# Side chains at work: a minibinder for a fungal pyridoxal phosphate homeostasis protein

Our starting design was a 64-residue minibinder that rested two of its helices against the target, pyridoxal phosphate homeostasis protein from Agaricomycetes. All structures and outcomes here were computational predictions rather than measurements, so experiments might tell a different story.

Target sequence: MTILAQTTTPTIIPGPNKERETELQLSLKDVRQRILRSQTSSTGKNQPLPQLVAVSKYKPAEDIAGCYNAGQRDFGENYVQELAEKAKKLPPDIRWHFIGTLQSNKAKILAAIPNLYCLQTLSSIRCATMLSTNRPEELPLLNVMLQVNTSGEDSKSGLSPLVASAPPATQHAELHKLASHVVSNCPRLNLIGLMTIGSIAESSKDDEGNDDFERLKETRDVLERLLVAEFGRGEEGVQWGSGGKLLLSMGMSSDFEVAIRAGSDIVRVGTGIFGSRPTKA

Starting design: SLSPLEDAQRLYRAWKRWVGSSPDDLEAWRVFLAFVRELKREFPGSFSRELEEVERKVRELEAA

Predicted complex (target, then binder):
Amino acid sequence: MTILAQTTTPTIIPGPNKERETELQLSLKDVRQRILRSQTSSTGKNQPLPQLVAVSKYKPAEDIAGCYNAGQRDFGENYVQELAEKAKKLPPDIRWHFIGTLQSNKAKILAAIPNLYCLQTLSSIRCATMLSTNRPEELPLLNVMLQVNTSGEDSKSGLSPLVASAPPATQHAELHKLASHVVSNCPRLNLIGLMTIGSIAESSKDDEGNDDFERLKETRDVLERLLVAEFGRGEEGVQWGSGGKLLLSMGMSSDFEVAIRAGSDIVRVGTGIFGSRPTKA
Amino acid sequence: SLSPLEDAQRLYRAWKRWVGSSPDDLEAWRVFLAFVRELKREFPGSFSRELEEVERKVRELEAA
Repeated sequence: MTILAQTTTPTIIPGPNKERETELQLSLKDVRQRILRSQTSSTGKNQPLPQLVAVSKYKPAEDIAGCYNAGQRDFGENYVQELAEKAKKLPPDIRWHFIGTLQSNKAKILAAIPNLYCLQTLSSIRCATMLSTNRPEELPLLNVMLQVNTSGEDSKSGLSPLVASAPPATQHAELHKLASHVVSNCPRLNLIGLMTIGSIAESSKDDEGNDDFERLKETRDVLERLLVAEFGRGEEGVQWGSGGKLLLSMGMSSDFEVAIRAGSDIVRVGTGIFGSRPTKA
Repeated sequence: SLSPLEDAQRLYRAWKRWVGSSPDDLEAWRVFLAFVRELKREFPGSFSRELEEVERKVRELEAA
């Protein structure tokens, strides 16, 4: 719970021109309806609705305000300085997600942003340590997700996935070491899940199923077992996940409906909301 | 552990430090002013001095 969730009332702030704001809000509505349909058609309807992160990189603060005026509160950014500047110009009840590659020399700046809600792309012990050290005690814990490279593409960041069939060697891999480090050595961070971007080839398929999403789910299941064995399910005051469960952030503009059917908890949609880039005047 | 007011006071100090790193950024100070006004509305017996201080800062920047 945050103070902003208790104190905020619906607010309208200056957005882009009227035509652009209408376009953004219609696209946002369309994406929200597709999220709802994908969950209700494919599940037993006993899971929470997936969270939408509106990916606003390269877009002006006014476009974000247009989506905010329609109730959107979760926004994703790829670059630390761009996020920091937008956070200063936009309402404090926005929940910022950092979804780009974090260089360790930028961790201090990122950790200081009061309404940074989640770093989804954590992939190194050094960054984890620097984020925890530099997250002010006045702020909420910073949620983190570990980035997994499920496709093997050199252009994608993230740590190697875990495989159930090869537990000893795989389960001493960098991903497990990082997760254990966050839980035991990073008191200002809260490990909440795993993230993947996935491959271009899998995202372009119009078939059911996605191998990247299935690899992330297997990795989540293996990691949960390891963390339960090491730390329990949070019964002793050691915080990780929720009841021994980790969230999945997977699915983007071209494949978020497939990702939801595969069990994604968070989807990250940019072009489906904001259009092709860039639109900054 | 902390009361809602104590949480709000800690959040105010963190936001002030954050915005204070940009002392000449009128847009950032206006956003912060809006935030402090919401805190004052939620906790009417608190944040009066803080609100006056931030209002003064915004007026100074508007005059510059």

The binder's first helix brought nonpolar side chains to the surface. Ala14 met the target's Leu139, and Trp15 lay against Pro92, Pro114 and Asn115. Trp18 spread across Ala84, Lys88, Ala112, Ile113 and Pro114. From the second helix, Val31 touched the target's Lys89 and Phe35 met Leu4 and Pro92, while Phe43, in the following loop, reached Ile3.

Polar contacts completed the picture. The binder's Arg10 lay along the target's Glu138 and hydrogen-bonded to the backbone of Glu137. Binder Arg17 formed a salt bridge with Glu138, binder Glu27 formed one with Lys89, and binder Ser22 hydrogen-bonded to Lys88.

Each mutant was made from, and compared with, the leading design at that moment, which we will call the template. Substitutions always refer to the binder.

## 1. Arg10Thr and Val31Phe

With Arg10Thr and Val31Phe together, the modelled interface deteriorated. The mutant could not be placed reliably on the target, so we had only the old contacts to reason from. Threonine is probably too short to copy arginine's reach to the target's Glu137 and Glu138, and phenylalanine needs much more room than valine beside Lys89. This pair could not tell us which mattered, and the template stayed as it was.

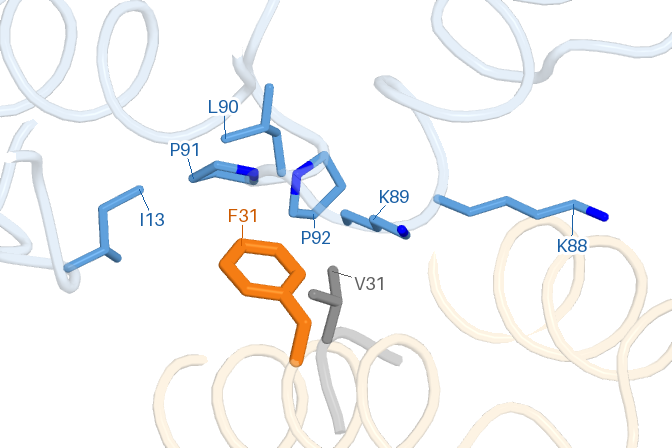
Val31Phe near the target's Lys88, Lys89, Leu90 and Pro92, with the old side chain in gray, the new one in orange and target residues in blue. Only one of the repeated predictions is pictured each time, with dashes for its possible hydrogen bonds; the text goes by what most predictions agree on, which may be fewer bonds.

## 2. Glu27Arg and Phe43Tyr

Combining Glu27Arg with Phe43Tyr gave a poorer predicted binder, with an uncertain position on the target. Glu27, on the second helix, had paired with the target's Lys89, and arginine would turn that attraction into repulsion. Tyrosine would add a polar hydroxyl to the loop residue that had touched Ile3. Either could have contributed, and neither was kept.

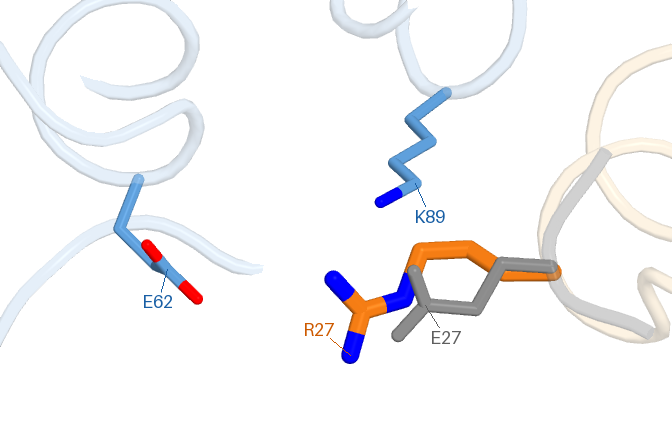
Glu27Arg with the target's Glu62 and Lys89.

## 3. Trp15Phe

Trp15Phe led to a predicted loss and was set aside. Tryptophan had covered the target's Pro92, Pro114 and Asn115, whereas the mutant had no dependable binding arrangement. Flat aromatic rings often sit well against prolines, and in this template the smaller ring may have offered too little surface to hold the first helix in place.

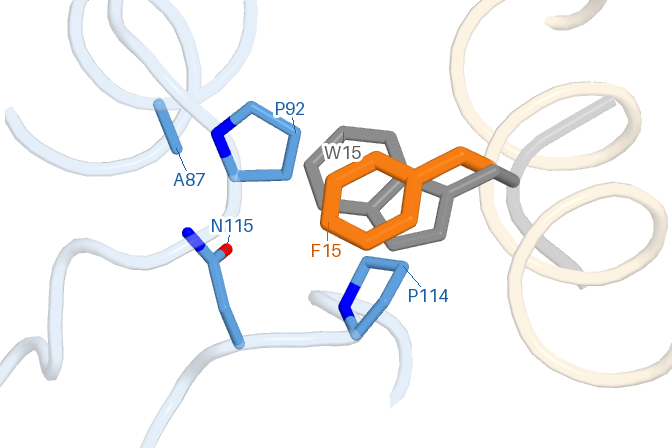
Trp15Phe with the target's Ala87, Pro92, Pro114 and Asn115.

## 4. Arg17His

Arg17His left the modelled interaction essentially unchanged, so the template remained. The salt bridge to the target's Glu138 disappeared, and the shorter, mostly neutral histidine found no lasting partner. Elsewhere, the binder's Ala34 picked up a contact with Ile12. Perhaps that compensated, or perhaps the bridge was worth little, as is often true of ion pairs exposed to water.

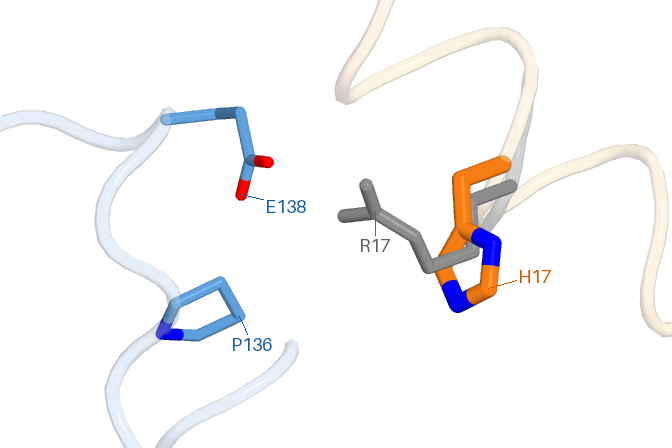
Arg17His beside the target's Pro136 and Glu138.

## 5. Val31Phe

The modelled interaction got weaker with Val31Phe alone. Valine had fitted against the target's Lys89, but with phenylalanine there was no trustworthy placement, possibly because the ring crowded this part of the second helix. The substitution was therefore enough to cause a loss without Arg10Thr, whose own effect remained unknown. Valine stayed.

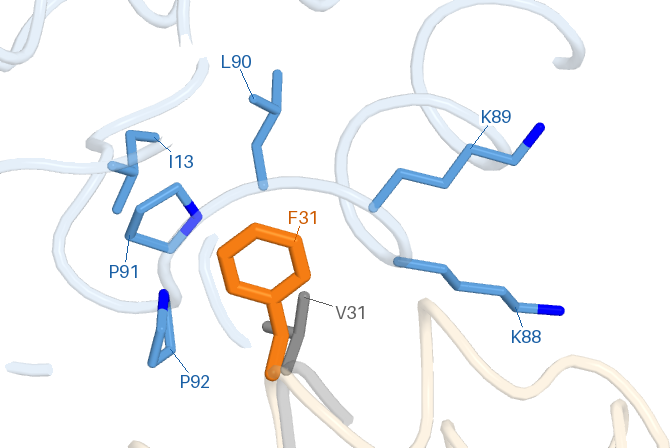
Val31Phe with the target's Ile13 and the stretch from Lys88 to Pro92.

## 6. Leu11Tyr

Leu11Tyr produced a large predicted gain. Leucine, on the first helix, had only grazed the target's Ile3. Tyrosine reached Met1, Pro114, Leu139 and Pro140, and hydrogen-bonded to the backbone of Pro114. The likely explanation was that a longer, broader side chain filled a nonpolar patch that leucine had left unused.

The binder's Ala14 also gained a contact with Glu138, while Trp18 lost Ala84 and Glu27 lost its salt bridge to Lys89. This mutant became the template.

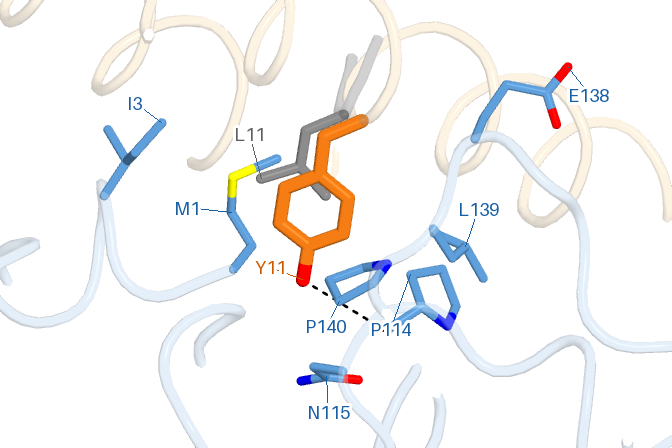
Leu11Tyr among the target's Met1, Ile3, Pro114, Leu139 and Pro140.

## 7. Glu42Asp and Phe43Leu

The mutant carrying Glu42Asp and Phe43Leu was a much poorer predicted binder, and its placement was unreliable. Both residues sat where the second helix ran into a loop, with Glu42 brushing the target's Ile3 and Phe43 resting against it. Shrinking both may have removed support there, and aspartate is also less comfortable in a helix than glutamate. Their effects could not be separated, and both were dropped.

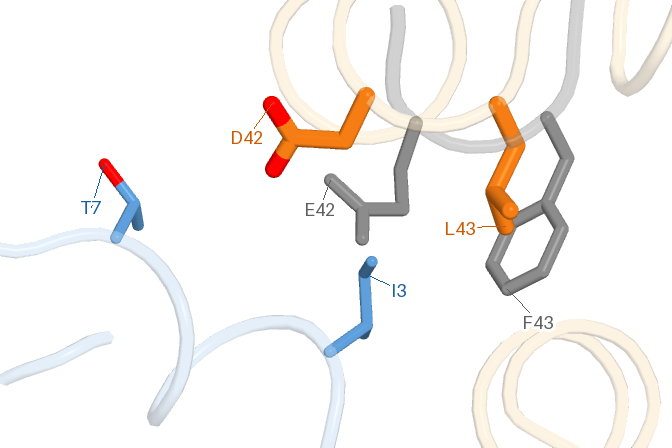
Glu42Asp and Phe43Leu near the target's Ile3 and Thr7.

## 8. Ala14Val

With Ala14Val, the modelled interface deteriorated sharply. Alanine had sat against the target's Glu138 and Leu139, and no convincing arrangement emerged for valine. Valine branches right next to the backbone, which makes it awkward in tight spaces and less favorable in helices. Either property might have mattered here, and the template kept alanine.

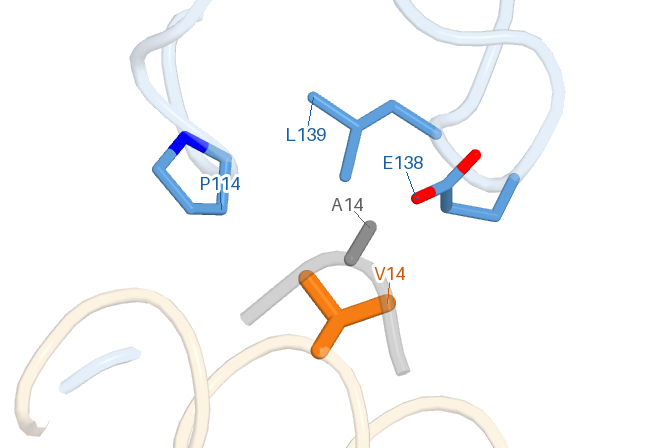
Ala14Val facing the target's Pro114, Glu138 and Leu139.

## 9. Trp18Phe

The modelled interaction got much stronger with Trp18Phe. In the template, tryptophan had touched the target's Ala87, Lys88, Ala112, Ile113 and Pro114. Phenylalanine gave up Ala112, gained Ala84 and kept the rest. Nearby, the binder's Ser21 formed a hydrogen bond to Lys88, and Ser22 settled against the same lysine. The smaller ring seemed to let the end of the first helix seat more snugly.

Meanwhile, the binder's Ala14 lost Glu138, and Tyr11 lost both Pro140 and its hydrogen bond to Pro114, which suggested that this bond was dispensable. Phe18 joined Tyr11 in the new template.

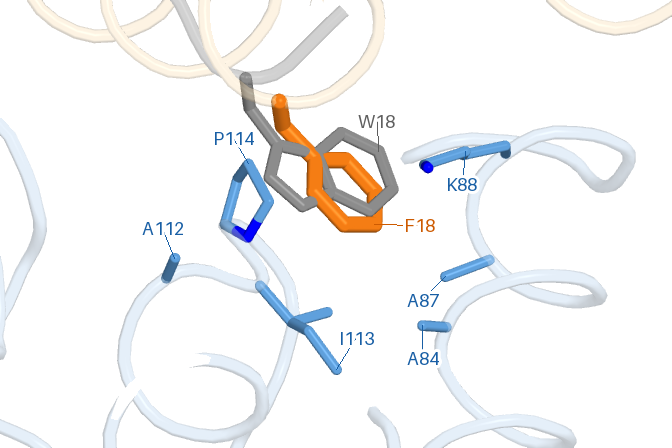
Trp18Phe among the target's Ala84, Ala87, Lys88, Ala112, Ile113 and Pro114.

## 10. Asp7Glu and Trp15Phe

Asp7Glu together with Trp15Phe made a better predicted binder, and both were carried forward. Aspartate had made no persistent contact, whereas glutamate, longer by a methylene, reached the target's Ile3. Phe15 kept Pro92, Pro114 and Asn115 and added Leu4. Elsewhere on the binder, Tyr11 regained Pro140, Ala14 met Pro114 and Phe35 met Leu4.

Why had Trp15Phe been a predicted loss earlier? Its surroundings had changed: with Tyr11 and Phe18 holding the helix, the smaller ring may have been sufficient. It was also possible that Glu7 supplied the gain, so neither substitution could take the credit alone.

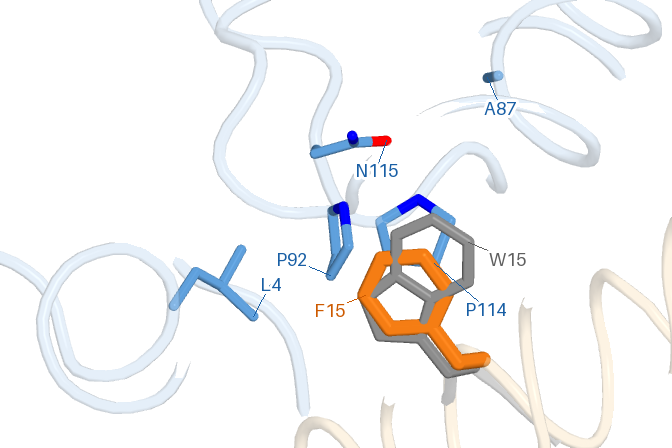
Trp15Phe with the target's Leu4, Ala87, Pro92, Pro114 and Asn115.

## 11. Ala14Val and Glu38Asn

A large predicted loss followed from Ala14Val with Glu38Asn. Val14 kept alanine's contacts with the target's Pro114 and Leu139 and added Glu138. On the second helix, Glu38 had only skimmed Thr7, Thr8 and Thr9, while Asn38 hydrogen-bonded to Thr11. The binder's Val31 also gained Leu90.

However, the binder's Tyr11 lost Leu139 and Phe15 lost Leu4. Valine may have displaced its aromatic neighbors, which would fit its earlier result, although Asn38 could have contributed too. Despite the new contacts, neither substitution was retained.

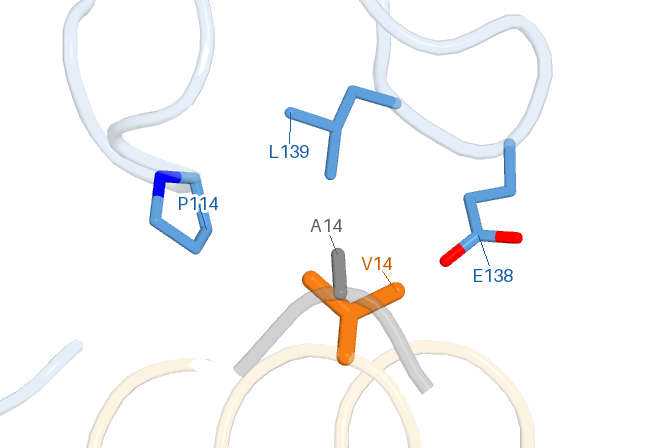
Ala14Val against the target's Pro114, Glu138 and Leu139.

## 12. Phe15Asn

Phe15Asn made the modelled interaction far weaker. Phenylalanine had linked the target's Leu4, Pro92, Pro114 and Asn115, but asparagine held only Pro114. The binder's Tyr11 gained Met1 but lost Ile3 and Pro140, and Ala14 lost Pro114. A small polar amide apparently could not replace a ring on this largely nonpolar surface, so Phe15 stayed.

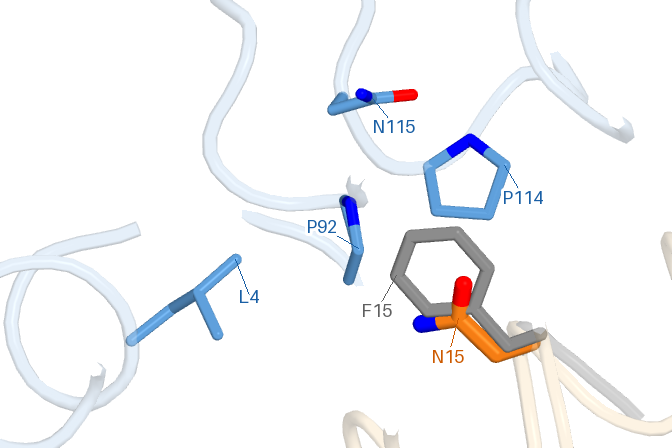
Phe15Asn with the target's Leu4, Pro92, Pro114 and Asn115.

## 13. Tyr11Arg

The modelled interface deteriorated greatly with Tyr11Arg. Tyrosine had been nestled among the target's Ile3, Leu4, Pro114, Leu139 and Pro140. Arginine traded all of these for a hydrogen bond to the backbone of Pro92. The binder's Phe15 also lost Leu4, and its Leu39 and Glu42 came away from Thr7.

Taken with the leucine result, this suggested that the site needed both reach and a broad nonpolar face. The template kept tyrosine.

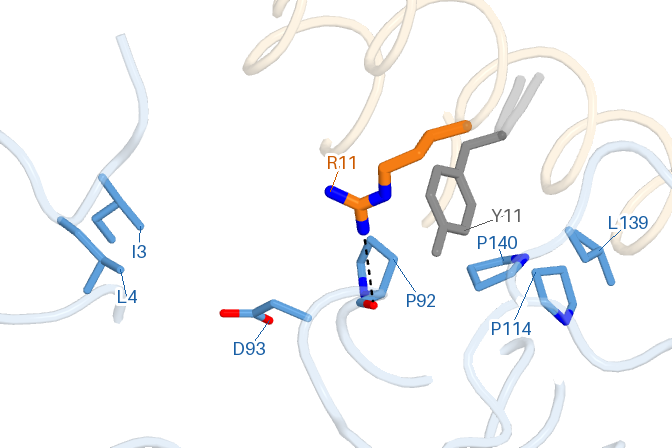
Tyr11Arg with the target's Ile3, Leu4, Pro92, Pro114, Leu139 and Pro140.

## 14. Phe18Ser and Glu27Lys

Pairing Phe18Ser with Glu27Lys gave a far poorer predicted binder, which could not be positioned with any certainty. Serine would leave bare much of the surface that Phe18 had covered, from the target's Ala84, Ala87 and Lys88 to Ile113 and Pro114. Lysine would put a positive charge beside Lys89, with which Glu27 was again forming a salt bridge in this template. Both were plausible causes, and both were discarded.

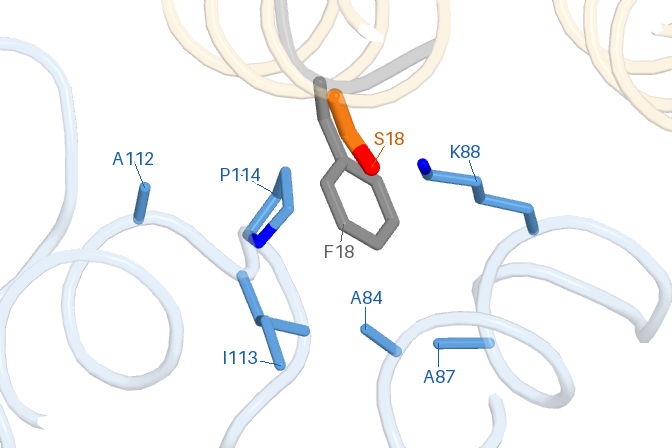
Phe18Ser with the target's Ala84, Ala87, Lys88, Ile113 and Pro114, the mutant being laid onto the template's pose.

## 15. Phe43Asp

Phe43Asp brought a steep predicted loss and was not adopted. In the template, this loop residue made only glancing contact with the target's Ile3 and Thr7, and aspartate made none that lasted. Farther away, the binder's Glu7 lost Ile3, and Tyr11 lost Ile3 and Pro114.

The ring's own contacts hardly explained so large an effect. It may have supported the binder's fold or the seating of the first helix.

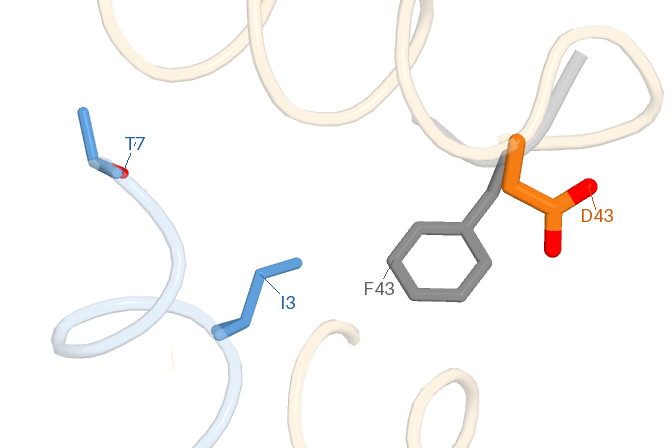
Phe43Asp near the target's Ile3 and Thr7.

## 16. Phe18Met

Phe18Met weakened the modelled interaction. Methionine kept the target's Ala87, Lys88, Ile113 and Pro114 but missed Ala84. A flexible nonpolar chain could apparently cover much of this site, though less well than a rigid ring. Since tryptophan had also fared worse than phenylalanine, shape seemed to matter more than sheer bulk. The template kept Phe18.

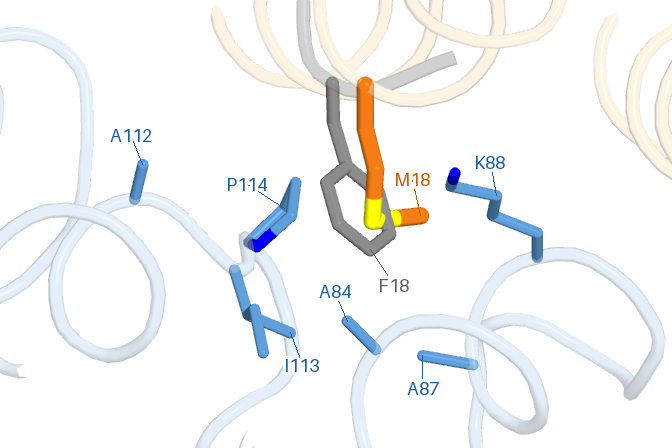
Phe18Met among the target's Ala84, Ala87, Lys88, Ile113 and Pro114.

## The final design

The best design overall came from mutant 10 and carried Asp7Glu, Leu11Tyr, Trp15Phe and Trp18Phe, all on the first helix. It was a far better predicted binder than the starting design, and its interface was modelled with confidence.

Final design: SLSPLEEAQRYYRAFKRFVGSSPDDLEAWRVFLAFVRELKREFPGSFSRELEEVERKVRELEAA

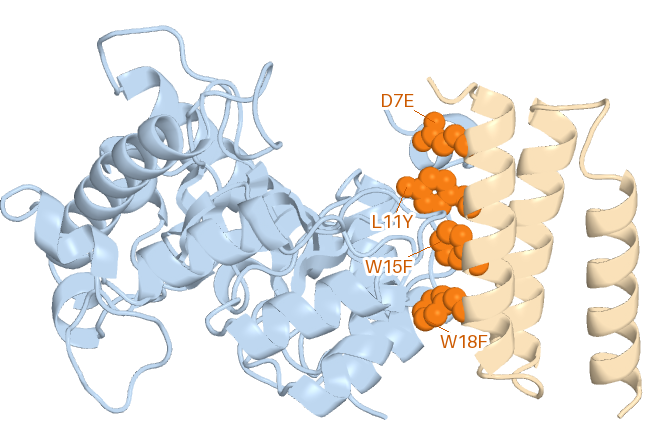
The whole final complex, with the target in pale blue, the binder in pale orange and the side chains that differ from the start as orange spheres.

## What this target wants from a binder

Above all, the predictions favored a stripe of aromatic rings on the binder's first helix, gathered around the target's Pro114. Tyr11 extended toward Ile3, Leu4, Leu139 and Pro140, Phe15 toward Leu4 and Pro92, and Phe18 toward Ala84, Ala87, Lys88 and Ile113. Phenylalanine at 15 was favored only in the company of Glu7, Tyr11 and Phe18.

Around that stripe, they favored alanine at 14, compact valine at 31 and phenylalanine at 43. The target's Lys88 was met by the binder's Ser21 and Ser22, and Lys89 by Asp25 and Glu27. Positive residues at 27 looked unpromising, though they were only tried alongside other substitutions. The salt bridge from binder Arg17 appeared optional.

The changes to avoid, by these predictions, were extra bulk at 14 or 31, arginine at 11, and small polar or acidic replacements for the rings at 15 and 43, and probably at 18. New hydrogen bonds did not make up for losing well-fitted nonpolar contact.